The binder covered a face of the DUF6883 domain-containing protein from Microcystis where several strands displayed hydrophobic side chains among arginines, bordered by a helix and a loop that each carried a tyrosine.

Target sequence: MISATQFEFPLSKANYLLNHTTKAGVGGDKRKFWREVIGFDNPEAIREAILETVSLEILQKQDTTEYGERYRAYVKIRGYSGKLHQIRTVWIILAGEDVVRFVTAVPSSFNQ

Starting minibinder, 92 residues: MSAVERALRMRRKLGQFILEADSAQAAAPEVPQLKREARAVSSPEVAESVRVMIEALEEIEQLAEEGGGDDEFEALKRRLIRRLQEELRRLQ

Co-folded model of the target and the binder:
């Protein structure tokens, strides 16, 4: 049973998904998915959409380290076209804390 | 607070930083400050521990510069966490 009582999703993490740029050919650029495929245009909307759909009941533990525990949660978020997109969200509970802290969110491949 | 205790705190901070990072590119901007913090706790007693922490941070910078993707970063995180955990035994 997870003992954490709240979720924390800093706006800076949402801003990274929507606005972070990298050099051509360098990984970590997630803007096309969030801006063009789903259709978000501001970070608060991403944050709110994810927080509205995540819950303690859907967290699945991935591993445990001395620094904390990692979890994933699959959520569905409606895009600008009305289509639901499945998103894999990654969360942590740092050792000694009782907060589920957002790490990142990526498109979920249904079969992978 | 002793040098060992300061090094243990810094190691914990680094491990949590590594867990929280969503990509090497997102983590890399924080690395210069974290290296300064790690050097600030260095002393003869903990020099090896500090060296390990600096090297871990530099691997994150290198992966970001190389354009490492999510799979490479996930593998790096696991290696770095293990390395930090193993070095704890030597510090004690």
């Amino acid at each position: 049973m997870i003992s954490a009582t709240q979720f924390e999703f800093p706006l800076s993490k949402a801003n990274y998904l929507l606005n972070h740029t990298t050099k051509a050919g360098v990984g970590g650029d997630k803007r096309k998915f969030w801006r063009e495929v789903i259709g978000f245009d501001n970070p608060e909307a991403i944050r709110e959409a994810i927080l509205e759909t995540v819950s303690l009941e859907i967290l699945q533990k991935q591993d445990t380290t001395e620094y904390g525990e990692r979890y994933r949660a699959y959520v569905k978020i409606r895009g600008y076209s009305g289509k639901l997109h499945q998103i894999r969200t990654v969360w942590i509970i740092l050792a000694g804390e009782d907060v589920v802290r957002f790490v990142t969110a990526v498109p979920s491949s249904f079969n992978q | 607070m002793s040098a060992v205790e300061r090094a243990l705190r810094m190691r914990r901070k680094l491990g949590q930083f590594i867990l929280e990072a969503d990509s090497a590119q997102a983590a890399a901007p924080e690395v210069p400050q974290l290296k300064r913090e790690a050097r600030a706790v260095s002393s003869p007693e903990v020099a090896e521990s500090v060296r390990v922490m600096i090297e871990a941070l530099e691997e994150i910078e290198q992966l970001a510069e190389e354009g490492g993707g999510d799979d490479e970063f996930e593998a790096l995180k696991r290696r770095l966490i293990r390395r930090l955990q193993e070095e704890l035994r030597r510090l004690q």

All structures and binding effects described here were computed by a prediction model, and none was measured at the bench. Each mutant was made from the best design so far, called the baseline. Replacements were always in the binder, and the residues they contacted were the target's.

The first mutant, R11I, replaced a helix 1 arginine that only grazed the target's Tyr67. Predicted affinity was far lower than for the start. No reliable complex emerged, perhaps because a branched, nonpolar side chain suited this edge of the interface poorly.

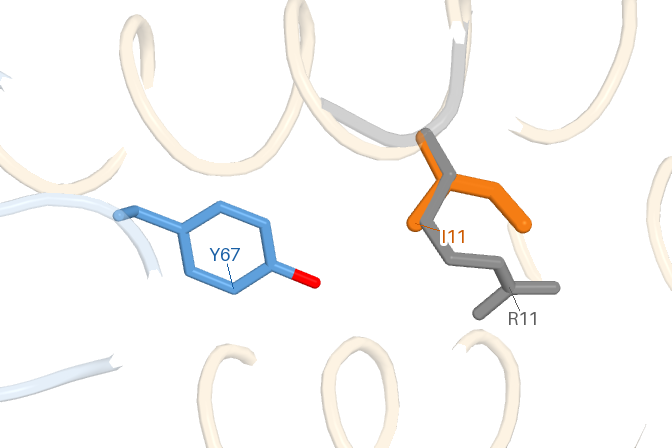
R11I overlaid on the earlier design's pose near target Tyr67, with the old side chain gray, the new one orange and target residues blue. Throughout, dashed lines are the polar contacts of just the one model drawn; the text goes by what most predictions agree on, which may be fewer bonds.

G15W put tryptophan in place of a helix 1 glycine that also lay lightly against Tyr67. It was computed to be strongly unfavorable. The binder could not be placed with confidence, which suggested there was little room for a large ring.

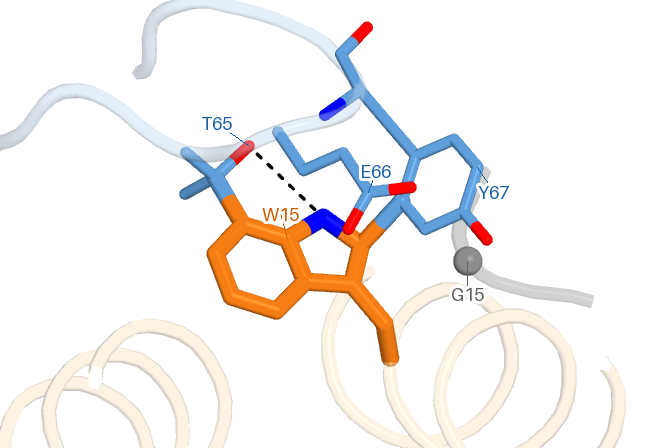
G15W with target Thr65, Glu66 and Tyr67.

G67W changed a binder loop glycine whose backbone hydrogen-bonded to that of target Gly27. The mutant was expected to be a weaker binder. Its docking was uncertain; the loop may have needed a backbone shape that glycine adopts easily.

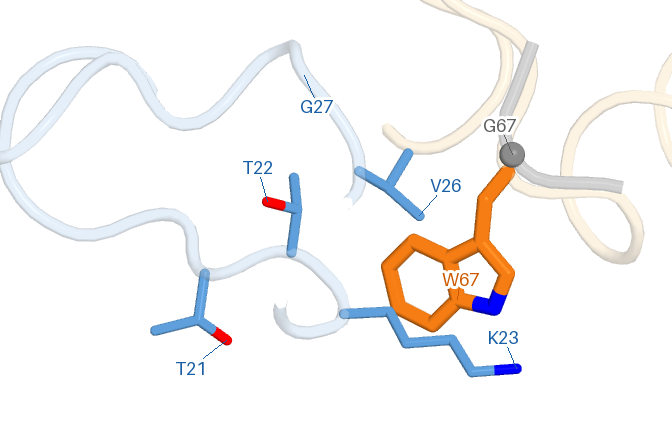
G67W with target Lys23, Val26 and Gly27.

D22M and A64V came together. The binder's loop residue Asp22 had rested on Tyr16 and Thr104, while Ala64 in helix 3 brushed Val26. The pair was predicted to diminish binding. No dependable arrangement was found, and the effects of the two replacements could not be separated.

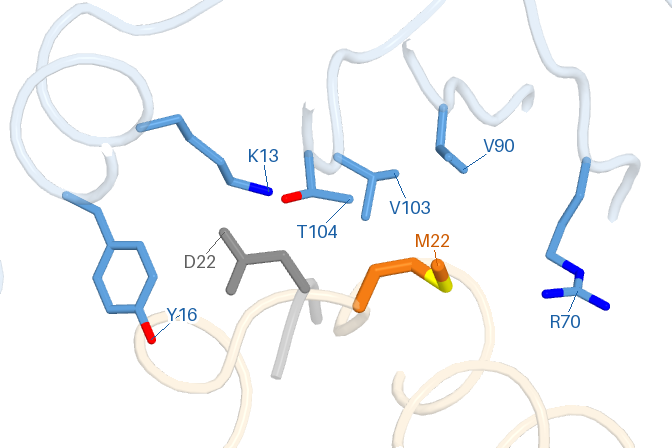
D22M with target Lys13, Tyr16, Val103 and Thr104.

Q85E altered a helix 4 glutamine that lay against target Glu66 and hydrogen-bonded to its backbone. Predicted affinity was higher, and this mutant became the baseline. Glutamate kept both contacts while bringing a negative charge close to that of Glu66, so the contacts did not explain the gain.

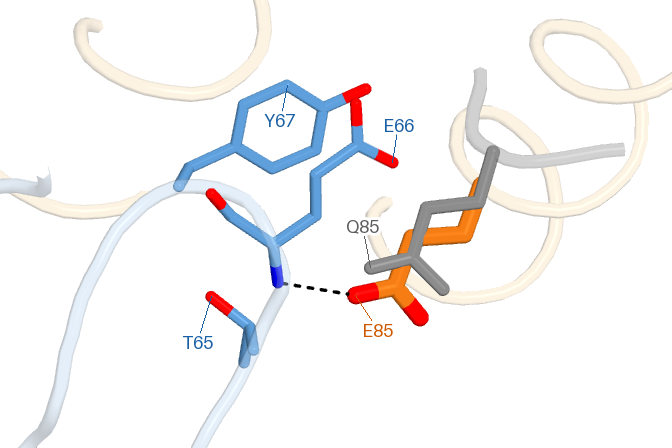
Q85E with target Thr65, Glu66 and Tyr67.

The next mutant combined R12E and Q25E. Arg12 in helix 1 had skimmed Tyr67 and Ala95, and the loop residue Gln25 had hydrogen-bonded to the Gly27 backbone. It scored below the baseline. Glu12 still skimmed Tyr67, while Glu25 bonded to His20 and leaned on Thr22. Elsewhere, binder Leu19 reached Leu94 and binder Asp71 formed a salt bridge with Arg88. These added contacts left the decline unexplained.

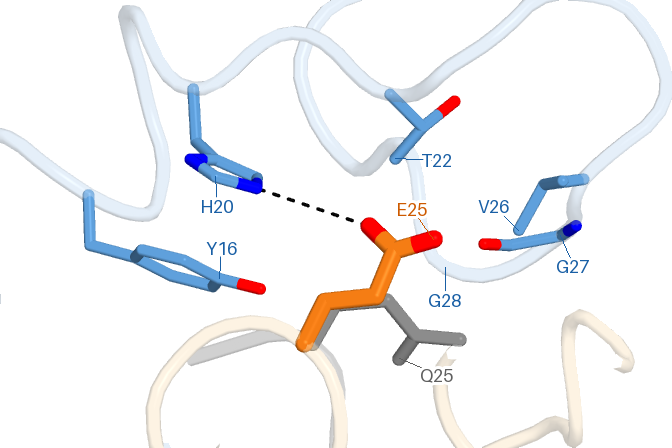
Q25E with target His20, Thr22 and Gly27.

E20H replaced a helix 1 glutamate that lay on Ile92 and Leu94, paired with Arg101 and hydrogen-bonded through its backbone to Lys13. The replacement was computed to be unfavorable. Histidine kept the Lys13 bond, touched Lys13, Ile92 and Arg101, and bonded to the Phe102 backbone. The salt bridge and the Leu94 contact were both gone, and this mutant alone could not show whether either loss mattered.

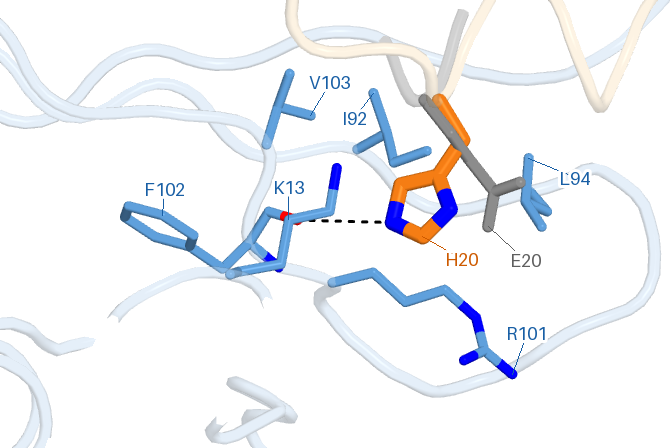
E20H with target Lys13, Ile92, Leu94, Arg101 and Phe102.

Q16I was paired with G67M, changing the helix 1 glutamine that sat on Leu94 and the loop glycine bonded to Gly27. This was expected to be a much weaker binder. No trustworthy complex was obtained. The result fitted a preference for glycine in that loop, although Q16I may have contributed.

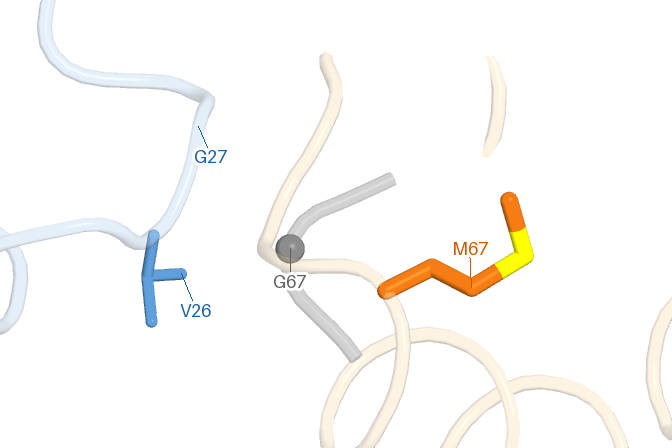
G67M overlaid on the earlier design's pose, with target Val26 and Gly27.

G15L tried leucine at the glycine beside target Tyr67. Predicted affinity was far lower. As with tryptophan, the binder had no clear placement, suggesting that even a medium-sized side chain crowded the target loop.

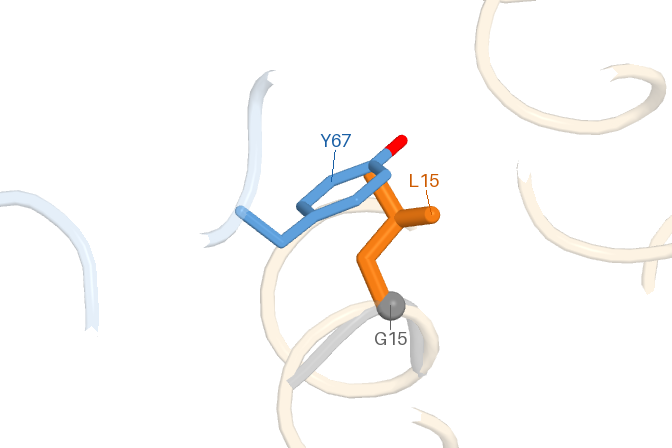
G15L overlaid on the earlier design's pose, with target Tyr67.

R78W exchanged a helix 4 arginine that, in the baseline, formed a salt bridge with Asp63 but sat near the like charge of Arg70. It was predicted to diminish binding. Tryptophan lay against Asp63 and Thr65; binder Gln16 gained a bond to the Ala95 backbone, and binder Gln25 lost its bond to Gly27. The salt bridge may have been worth more than relief from the repulsion.

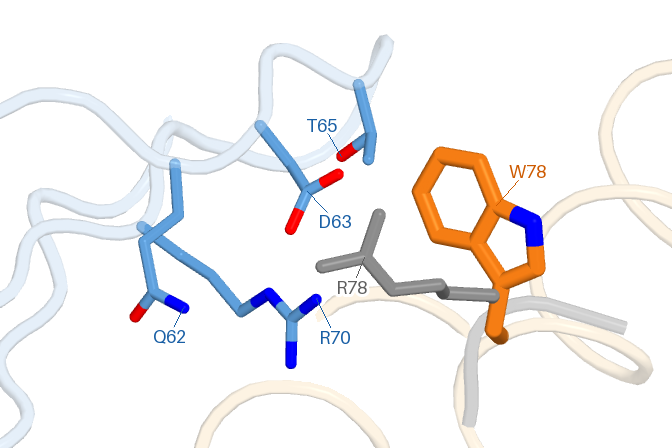
R78W with target Asp63, Thr65 and Arg70.

E74Q neutralized the helix 4 glutamate that formed a salt bridge with target Arg70. The mutant scored far below the baseline, and its binding mode was unresolved. Because glutamine is nearly the same size as glutamate, the missing charge was the likely cause.

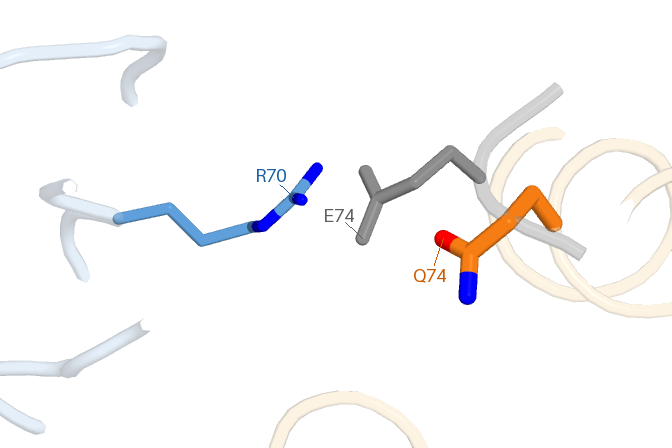
E74Q with target Arg70.

A21Y enlarged a loop alanine in marginal contact with Lys13 and Val103. It was computed to be unfavorable. Tyrosine engaged them no more closely, while binder Leu19 lost contact with Arg70, Glu20 with Ile92, and Asp22 with Tyr16. The ring seemed to displace its neighbors without adding anything.

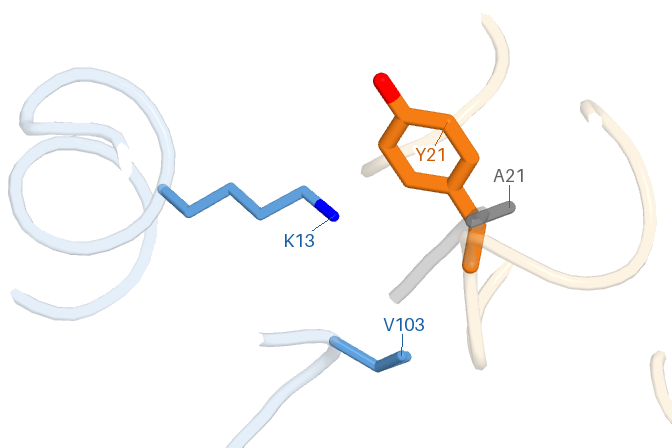
A21Y with target Lys13 and Val103.

L19A and L88R were made together. Leu19 in helix 1 had nestled among Tyr67, Gly68, Arg70 and Ile92, whereas Leu88 in helix 4 hardly reached Glu66. Predicted affinity was much lower, with no credible docking. Losing the central leucine was the more plausible cause, but neither replacement was tested alone.

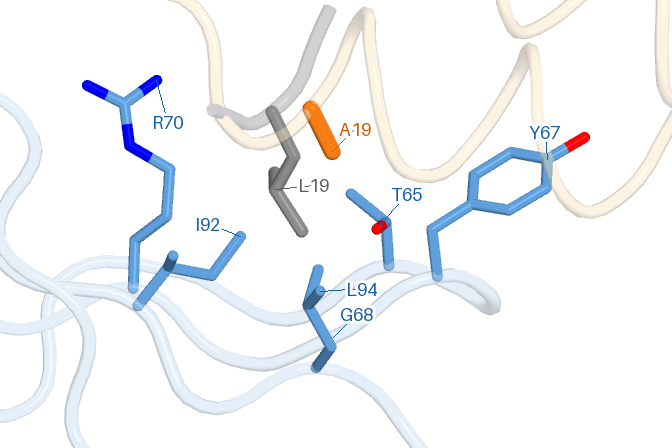
L19A with target Tyr67, Gly68, Arg70 and Ile92.

A21Q with E85S changed the alanine near Lys13 and Val103 and the glutamate that held the Glu66 backbone. The mutant was expected to be a weaker binder. Gln21 just touched Val103, Ser85 hydrogen-bonded to Glu66 without lying against it, and binder Gln25 lost its Gly27 bond. Either added bulk at 21 or shorter reach at 85 could have been responsible.

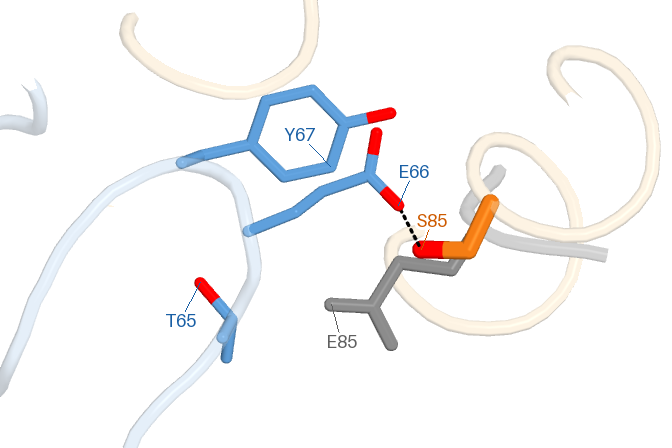
E85S with target Thr65, Glu66 and Tyr67.

R11N put asparagine in place of the arginine that grazed Tyr67. It was predicted to boost binding greatly and joined Q85E in the baseline. Asn11 hydrogen-bonded to Tyr67, as did the backbones of binder Leu84 and Glu85. Glu85 also met Thr65, and its charge no longer lay close to Glu66. A short polar side chain apparently helped seat the tyrosine between helices 1 and 4, through a bond that isoleucine could not offer.

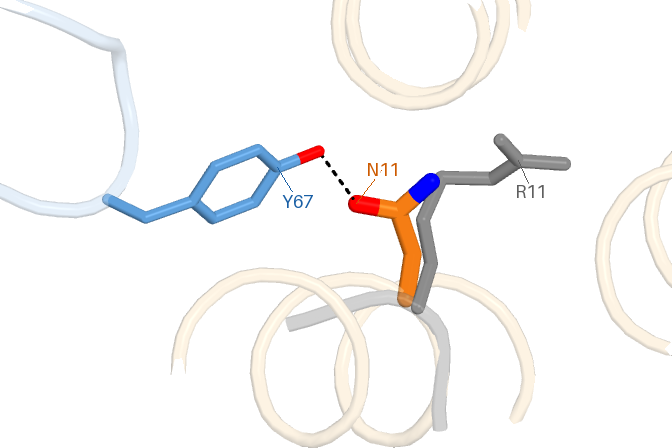
R11N with target Tyr67.

D22S was combined with D70F. In the baseline, binder Asp22 touched Tyr16, lay against and hydrogen-bonded to Thr104, and formed a salt bridge with Lys30; Asp70 in helix 4 scarcely met Lys30 and Val106. The mutant scored above the baseline, and both replacements were carried forward. Ser22 stayed on Tyr16 and bonded to Lys13 and the Val103 backbone, while Phe70 spread over Arg88, Val90, Thr104 and Val106. Binder Leu19 also reached Leu94, and binder Glu65 paired with Lys23. Covering the valines with an aromatic ring plausibly helped, though its share could not be separated from that of the serine.

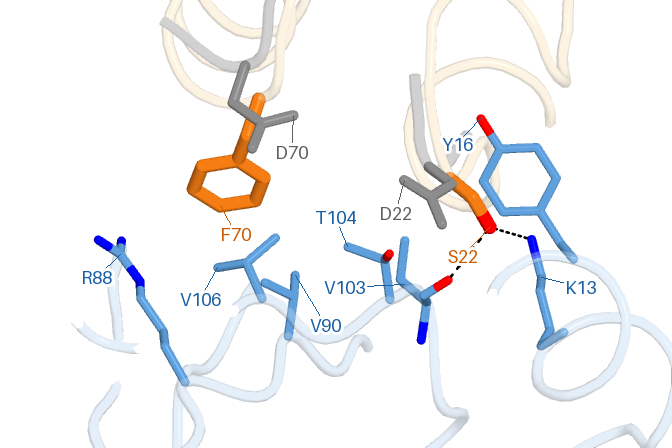
D22S and D70F with target Lys13, Tyr16, Arg88, Val90, Val103, Thr104 and Val106.

L84M replaced a helix 4 leucine that lay against Tyr67 and bonded to it through its backbone. Predicted affinity was essentially unchanged, and the baseline was kept. Methionine preserved both contacts, as was reasonable for a hydrophobic residue of similar size.

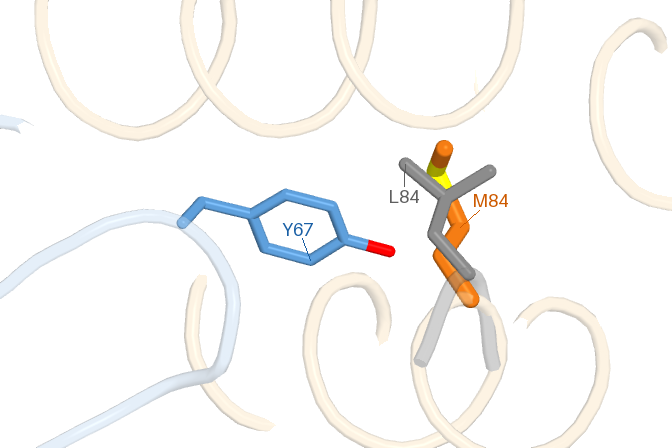
L84M with target Tyr67.

E20L put leucine at the glutamate that contacted Lys13, Ile92, Leu94 and Arg101. It scored about level with the baseline and was not adopted. Leucine kept the backbone bond to Lys13 and lay on the other three, although binder Leu19 lost its Leu94 contact. Nonpolar contact apparently could stand in for the salt bridge, whereas the more polar histidine had missed Leu94.

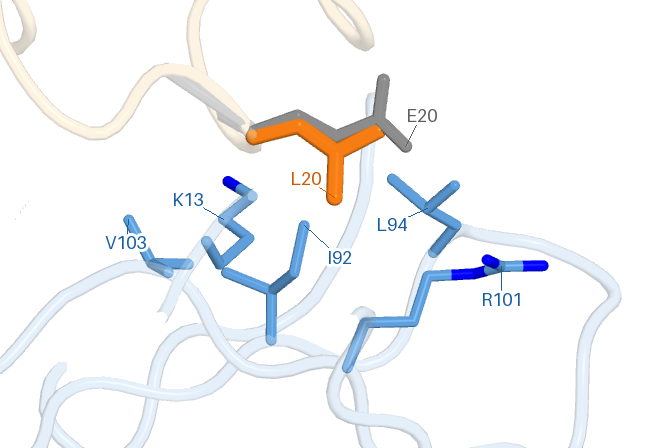
E20L with target Lys13, Ile92, Leu94 and Arg101.

G15M and L88Y changed the glycine beside Tyr67 and a helix 4 leucine that by then rested on Glu66 and Tyr67. The pair was computed to be highly unfavorable. The complex could not be modelled reliably, echoing the other replacements of Gly15, although a cost from L88Y could not be excluded.

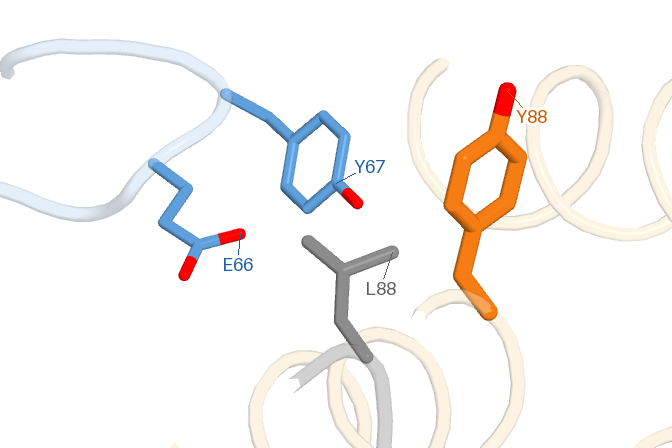
L88Y with target Glu66 and Tyr67.

The best design carried R11N, D22S, D70F and Q85E. Its predicted affinity was far higher than that of the start, and its interface was modelled with confidence.

Final sequence: MSAVERALRMNRKLGQFILEASSAQAAAPEVPQLKREARAVSSPEVAESVRVMIEALEEIEQLAEEGGGFDEFEALKRRLIRRLEEELRRLQ

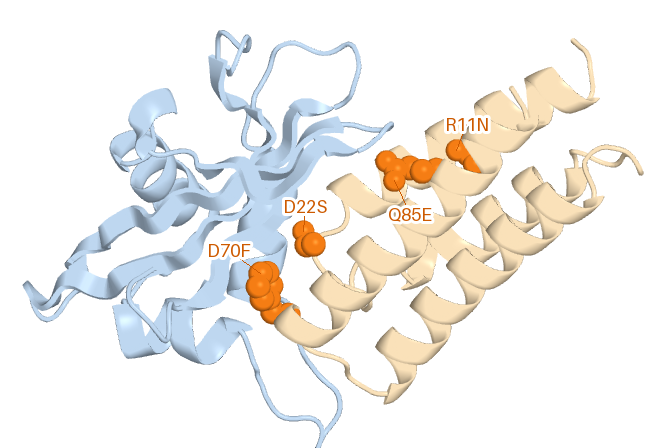
The whole final complex, with the target pale blue, the binder pale orange and the side chains that differ from the start as orange spheres.

Overall, the predictions favored a binder that enclosed the target's Tyr67 loop, with a short hydrogen-bonding asparagine at 11, glycine at 15, leucine or methionine at 84 and glutamate at 85. Across the strands, they favored a negative charge at 74 facing Arg70, arginine over tryptophan at 78, and glutamate or leucine at 20 covering Ile92 and Leu94. Paired replacements gave less direct support for leucine at 19 in the center, phenylalanine at 70 over Val90 and Val106, and serine at 22 near Lys13. In the binder, the changes to avoid were bulk at 15, 21 or 67, isoleucine at 11, histidine at 20 and loss of the charge at 74.